The starting design is a 63-residue helical minibinder that rests its first and third helices against MJ1642, an uncharacterized protein from Methanocaldococcus jannaschii.

Target sequence: MEELGRNVDVSIFRILRFMNLRKYIGIDNEMLMYYFGKELSKNLNFKNFKELSNFYKEYKLGRIEMVSENPIKIRIYDCISCSGLPDVGKPLCHFEAGFLAGYIENVFNKKCYIIETHCWGLGNKFCQFEVRLVDNKKSENCFASSGDCNGYFGKNRTKKL

Starting binder: MSEEQKKKVDAFLNVMFLYEDMMRGGISEEEFMRRAREELSKFMPEEKVNRILDKLREFIRNQ

Predicted complex (target, then binder):
């Protein structure tokens, strides 16, 4: 186990810097993180869960598992983004949510909703996401079929007071 | 992981670091948009690049 000390691939180091910087200094936008994660995974174009899992393993992003296929539930252990962070009463893994959503939409050729149901930020010891596929007919409930809908992030951006 | 995939990851990260630099006042929005277009155009058709940049502009204005 020497990944962090010596021969880290430059891309992995940059991913770690990105993840730590945005969380630590708080300059990120949750919807922006989701959107970028989604566009990235769509462009990496994993053909199946094994390729996605291999990517996570190769880059030490965590250990990812498909824990249910209907409904779709995906779990990440030792997530590089949130493991060890305190319970702050809300999910934190917006980039990962987008990344997984882009993967799912590519593989199923359908739009989806995704929520993070378990997170270190919620007091859990792993991250878990539930994904629902959406018919190509649009829902009028303000959900974006492409992930630019306010459905995932519209409520998260609403400030109180 | 292929070198092509690594370049895509790097380009996306470059865009995010440029966004951060812009938000800290290090570069203008115009410079950010120009450089972000350069990065994304390496592997995306113009239509998709424009869609992403339009979305980024929306995020900037809603900050």
């Amino acid at each position: 186990m020497e990944e962090l000390g010596r021969n880290v691939d430059v891309s992995i180091f940059r991913i770690l810097r990105f993840m730590n910087l945005r969380k630590y200094i708080g300059i990120d936008n949750e919807m922006l993180m989701y959107y970028f994660g989604k566009e990235l995974s769509k462009n990496l174009n994993f053909k199946n869960f094994k390729e996605l899992s291999n990517f996570y393993k190769e880059y030490k992003l965590g250990r990812i598992e498909m824990v249910s296929e209907n409904p779709i539930k995906i779990r990440i252990y030792d997530c590089i983004s949130c493991s060890g962070l305190p319970d702050v009463g809300k999910p934190l893994c917006h980039f990962e949510a987008g990344f997984l959503a882009g993967y799912i939409e590519n593989v199923f050729n359908k739009k989806c909703y995704i929520i993070e149901t378990h997170c270190w930020g919620l007091g859990n010891k792993f991250c878990q996401f539930e994904v629902r596929l959406v018919d190509n007919k649009k829902s009028e409930n303000c959900f974006a079929s492409s992930g630019d809908c306010n459905g995932y992030f519209g409520k998260n951006r609403t400030k109180k007071l | 992981m292929s070198e092509e995939q690594k370049k895509k990851v790097d380009a996306f990260l470059n865009v995010m670091f440029l966004y951060e630099d812009m938000m800290r006042g290090g570069i203008s929005e115009e410079e950010f948009m120009r450089r972000a277009r350069e990065e994304l155009s390496k592997f995306m058709p113009e239509e998709k690049v424009n869609r992403i940049l339009d979305k980024l502009r929306e995020f900037i204005r809603n900050q």

Along helix 1, binder V9, F12, L13 and M16 cover a hydrophobic surface that includes target I15, F18, F36, L40, L44 and F55, while binder D10 pairs with target R14. Helix 3 lies around target Y35. All structures and outcomes here are computed predictions, untested by experiment. Each round makes replacements in the parent, the best design so far.

## Round 1

Problem: Assume M1->P + I52->M were introduced. Is binding predicted to drop?

Solution: No, it is predicted to rise sharply, and this becomes the parent. At the binder's tip, proline touches target E58 and Y59, giving up methionine's F55 contact and the backbone hydrogen bond to E58. In helix 3, the longer M52 keeps target Y35 and E39 and adds F36. Better hydrophobic filling may help, but neither replacement is tested alone.

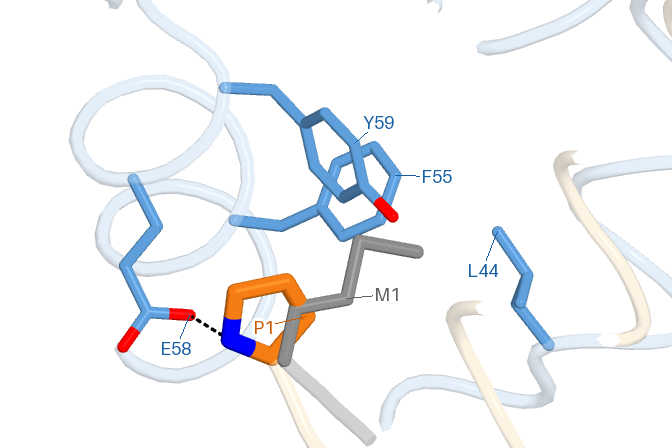
M1->P near target F55, E58 and Y59, with the old side chain gray, the new one orange and target residues blue. Only one of the repeated predictions is pictured each time, with dashes for its possible hydrogen bonds; only those that persist from model to model count as bonds in the text.

## Round 2

Problem: Is the Q5->L + F17->Y + M44->Q variant a poorer predicted binder than the parent?

Solution: Yes, far poorer. In the parent, Q5 touches target L44, loop residue M44 touches target N43, and F17 has no regular partner. The variant cannot be placed reliably, so its contacts offer no explanation.

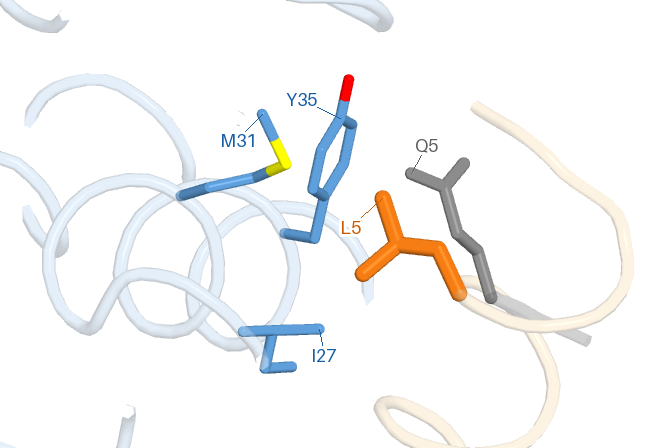
Q5->L with target I27, M31 and Y35, the parent overlaid on the new pose.

## Round 3

Problem: True or false: E4->S + K7->I would boost predicted affinity.

Solution: False; it goes down. Neither helix 1 position steadily touches the target before or after, yet the binder shifts, separating its F12 from target N43 and its L13 from target I15. Serine and isoleucine favor helices less than the residues they replace, which may matter.

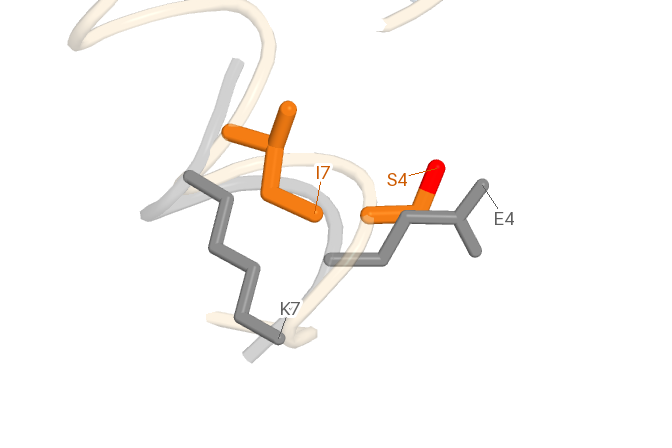
E4->S + K7->I, with no target residue near enough to draw.

## Round 4

Problem: In the model, does F17->M + E39->Q tighten or loosen the complex?

Solution: Neither; it is about unchanged, and the parent stays. M17 finds target I12 where phenylalanine had no lasting contact, while binder position 39, in helix 2, remains unengaged. Losses elsewhere, including binder P1 against target Y59, may offset the gain.

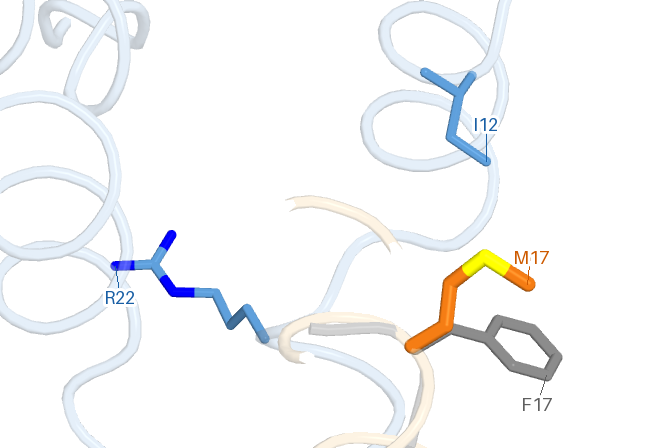
F17->M beside target I12 and R22.

## Round 5

Problem: Is M16->G + R24->S + M52->I bad news for binding?

Solution: Yes, predicted binding suffers badly and the pose moves. M16 nestled against target M33, F36 and F95, whereas glycine only grazes I15 and F36. I52 loses target F36, and the previously free position 24 brushes target R22. Glycine plausibly leaves a cavity and weakens helix 1.

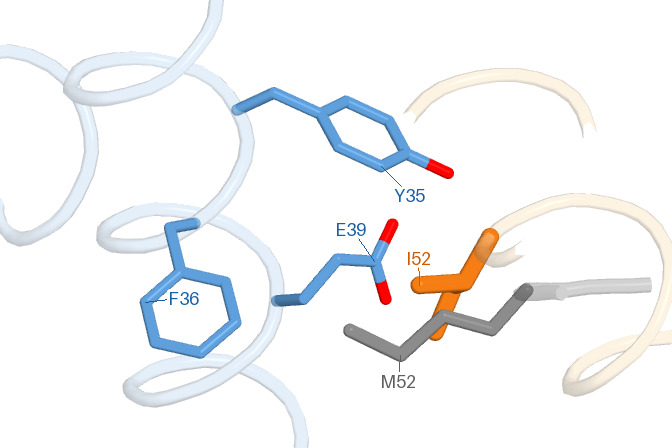
M52->I beside target Y35, F36 and E39.

## Round 6

Problem: Would P1->Y + Y19->G + F43->S be a step backward?

Solution: Yes, predicted binding worsens greatly, with no dependable placement. The parent's P1 met target E58 and Y59, its Y19 met L32, and its loop residue F43 met N43. Stripping the rings from positions 19 and 43 may cost both contact surface and fold stability.

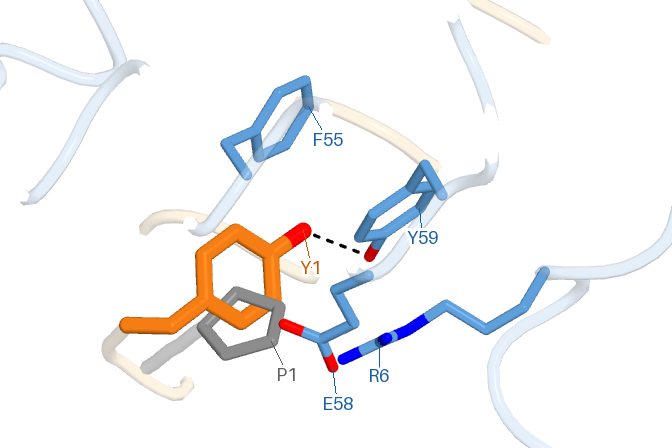
P1->Y with target R6, F55, E58 and Y59, the parent overlaid on the new pose.

## Round 7

Problem: Assume V9->E + M16->E were introduced. Is binding predicted to drop?

Solution: Yes, steeply, and the binder's position becomes uncertain. V9 sat against target L44, F55 and Y59, and M16 against M33, F36 and F95. Such greasy surroundings probably cannot repay the cost of pulling charged glutamates out of water.

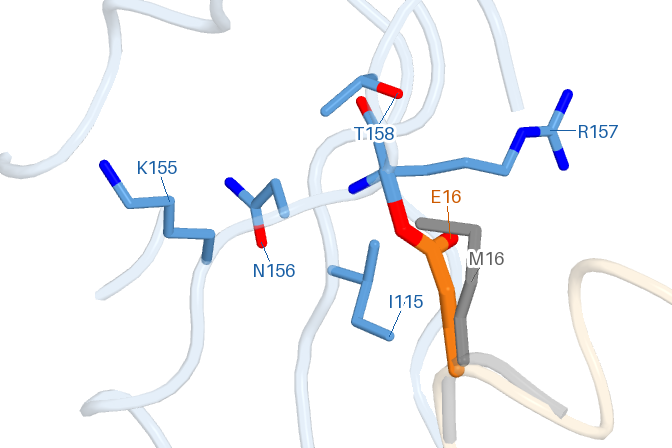
M16->E with target I115, K155 and R157, the parent overlaid on the new pose.

## Round 8

Problem: Is the P1->R + V9->R variant a poorer predicted binder than the parent?

Solution: Yes, much poorer, and no trustworthy pose emerges. Arginine might seem suited to target E58, which P1 touched, but at position 9 it replaces a small side chain in a hydrophobic patch. Alongside round 7, this suggests that position 9 tolerates neither charge.

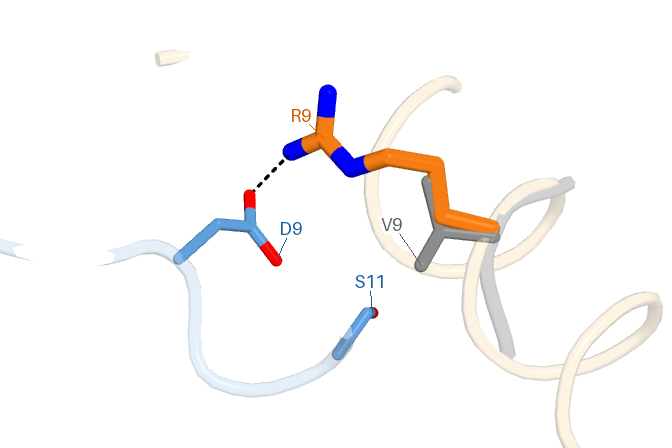
V9->R with target D9 and S11, the parent overlaid on the new pose.

## Round 9

Problem: True or false: N14->D + L40->F would boost predicted affinity.

Solution: True, it goes up slightly, and both replacements carry forward. Neither position had a steady partner in the parent. Now D14 forms a salt bridge with target R14, and F40 in helix 2 skims target F36. Binder K48 also pairs with target E39, though M52 loses target F36. Charge pairing is a plausible contributor.

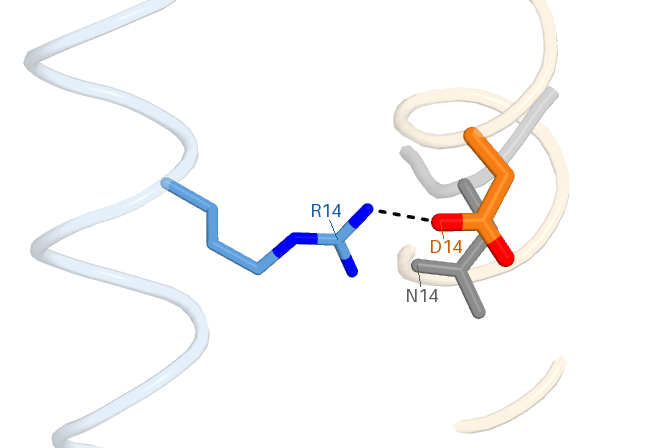
N14->D beside target R14.

## Round 10

Problem: In the model, does Y19->W + L53->I tighten or loosen the complex?

Solution: Neither appreciably, so the parent stays. W19 leans on target L32 as tyrosine did, and position 53 in helix 3 stays out of the interface. Either aromatic ring appears to serve at position 19.

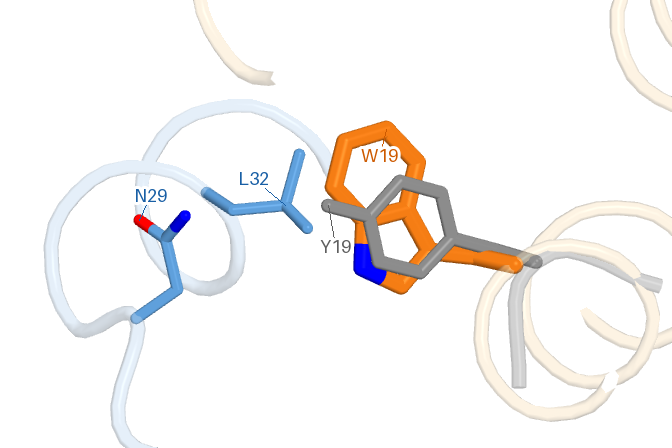
Y19->W beside target N29 and L32.

## Round 11

Problem: Is F17->E + Y19->W + E20->G bad news for binding?

Solution: No, predicted binding rises slightly, making this the parent. F17 had come to lie against target R14, R17, F18 and L21; glutamate trades that for a salt bridge with R14. W19 retains target L32, while G20 keeps only a trace of E20's contact with target I25. An acid seems to suit this arginine-rich edge, though its contribution is not isolated.

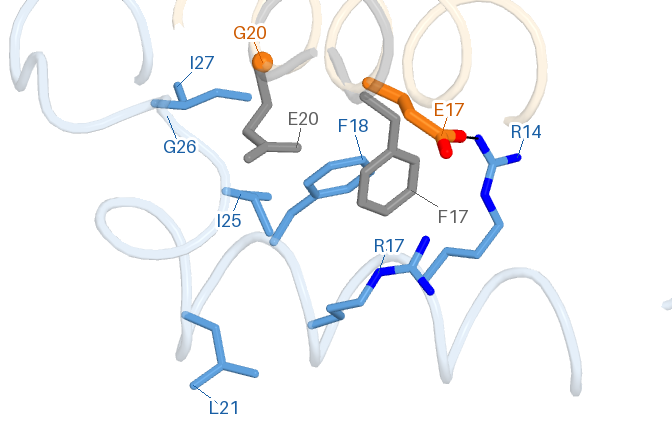
F17->E + E20->G near target R14, R17, F18, L21 and I25.

## Round 12

Problem: Would K6->E + D10->Q be a step backward?

Solution: Yes, predicted binding worsens slightly. K6 only brushed the target, whereas E6 pairs with target R14 and hydrogen-bonds to Y59. Q10, however, exchanges aspartate's hold on target R6 and S11 for a hydrogen bond to R17. The binder shifts and its P1 leaves target V8 and E58, perhaps outweighing the new bonds.

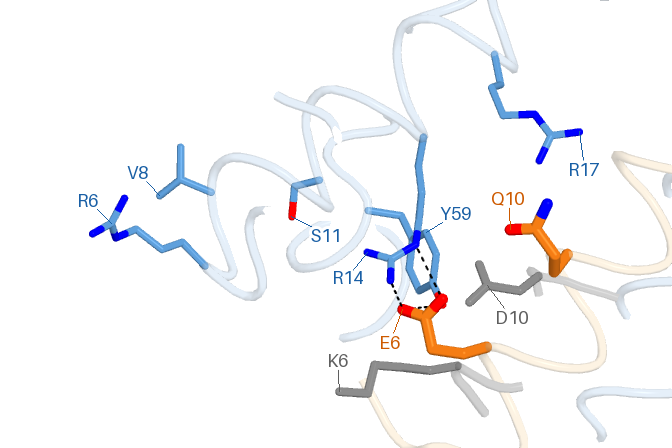
K6->E + D10->Q near target R6, S11, R14, R17 and Y59.

## Round 13

Problem: Assume D10->T + L13->W + M23->Y were introduced. Is binding predicted to drop?

Solution: Yes, it is predicted to drop. T10 loses the hydrogen bond to target S11. L13 fitted against target S11, R14 and I15, while tryptophan meets L4, R14 and F18. Y23 newly engages target Y24 and I25, but the pose moves and binder D14 loses its bridge to target R14. Tryptophan's bulk may drive the displacement.

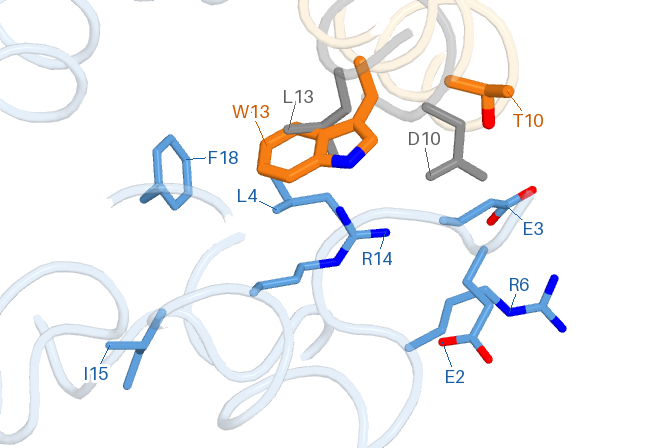
D10->T + L13->W near target E3, L4, R14 and F18.

## Round 14

Problem: Is the L13->I + M16->F variant a poorer predicted binder than the parent?

Solution: Yes, slightly poorer. I13 swaps target S11 for F18. F16 keeps target F18 and F36 and spreads to L21, R22, I25 and M33, but loses F95. Binder D10 and E17 lose their bonds to target S11 and R14 respectively, so the broader packing may come at a polar cost.

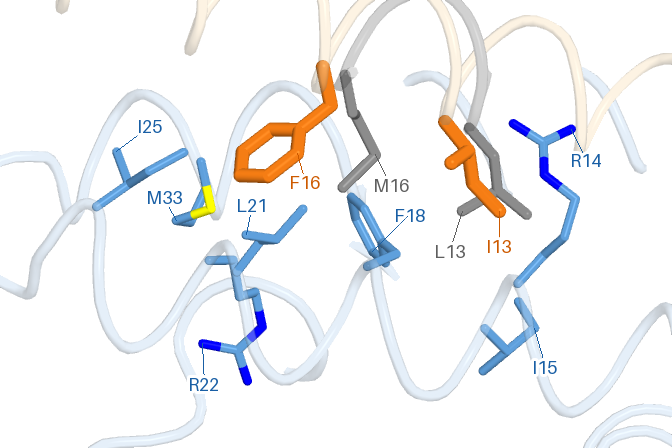
L13->I + M16->F near target R14, I15, F18, L21 and M33.

## Round 15

Problem: True or false: L13->V + M16->W would boost predicted affinity.

Solution: False; it goes down. The shorter V13 keeps target R14 but no longer reaches S11 or I15. W16 adds target L21 and L40, yet binder F12 loses target F36 and V9 loses Y59. Extra bulk at one position apparently cannot make up for less at another.

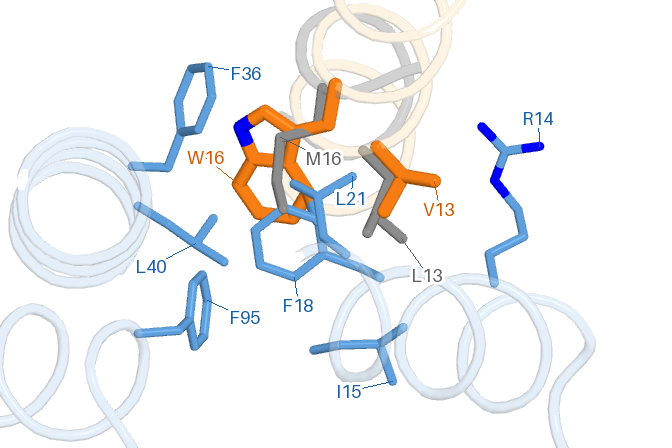
L13->V + M16->W near target R14, F18, F36, L40 and F95.

## Round 16

Problem: In the model, does K8->S + W19->T tighten or loosen the complex?

Solution: It loosens the modelled complex greatly. K8 lay along target N43 and L44 and hydrogen-bonded to the N43 backbone; serine offers only a hydrogen bond to N43. T19 touches target F36 instead of L32. Both shorter side chains probably cover too little surface.

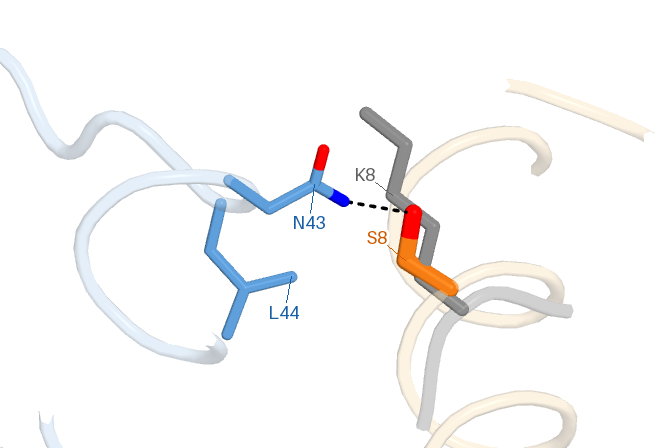
K8->S beside target N43 and L44.

## Round 17

Problem: Is L13->T + R24->W + K55->M bad news for binding?

Solution: Yes, predicted binding suffers. T13 keeps leucine's partners with a smaller, more polar side chain. W24 trades target I25 for Y24, and M55 in helix 3 keeps target Y35 while adding S146 and D148. The pose shifts, pulling binder P1 from target V8 and E58 and V9 from F55, which may explain the decline.

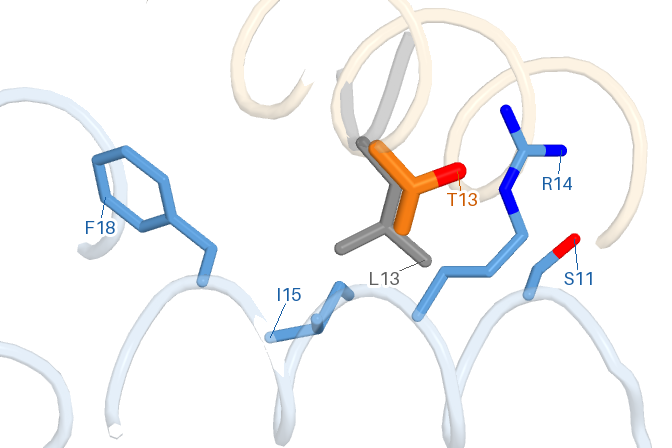
L13->T beside target S11, R14, I15 and F18.

## The resulting design

The best design comes from round 11 and is predicted to bind far better than the start. It carries M1->P + N14->D + F17->E + Y19->W + E20->G + L40->F + I52->M.

Final binder: PSEEQKKKVDAFLDVMELWGDMMRGGISEEEFMRRAREEFSKFMPEEKVNRMLDKLREFIRNQ

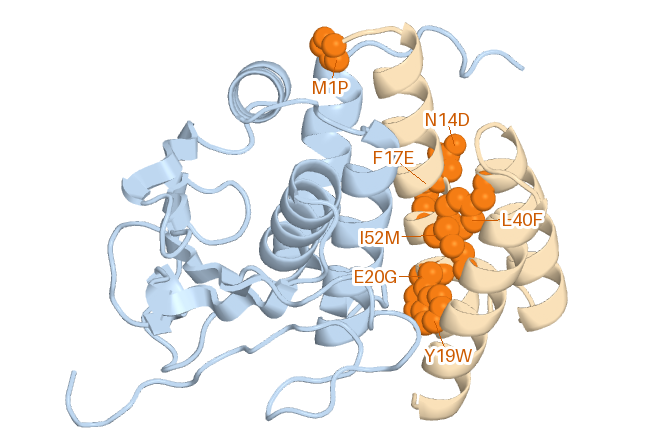
The whole final complex, with the target pale blue, the binder pale orange and side chains that differ from the start as orange spheres.

Because replacements always came in groups, preferences at single positions are inferences. The predictions favor a hydrophobic stripe along binder helix 1: compact V9 against target L44, F55 and Y59, aromatic F12 against F36 and L40, leucine at 13 against I15, flexible M16 against F18, F36 and F95, and an aromatic ring at 19 against L32. Binder P1 rests by target Y59, while M52, L56 and F59 gather around target Y35.

Along the edges, they favor binder D10 bonded to target S11, acids at 14 and 17 facing target R14, and lysines at 8 and 48 reaching target N43 and E39. They disfavor charge at binder positions 9 and 16, short side chains at 8, 16 and 19, and bulky rings at 13 and 16, even when those rings add contacts.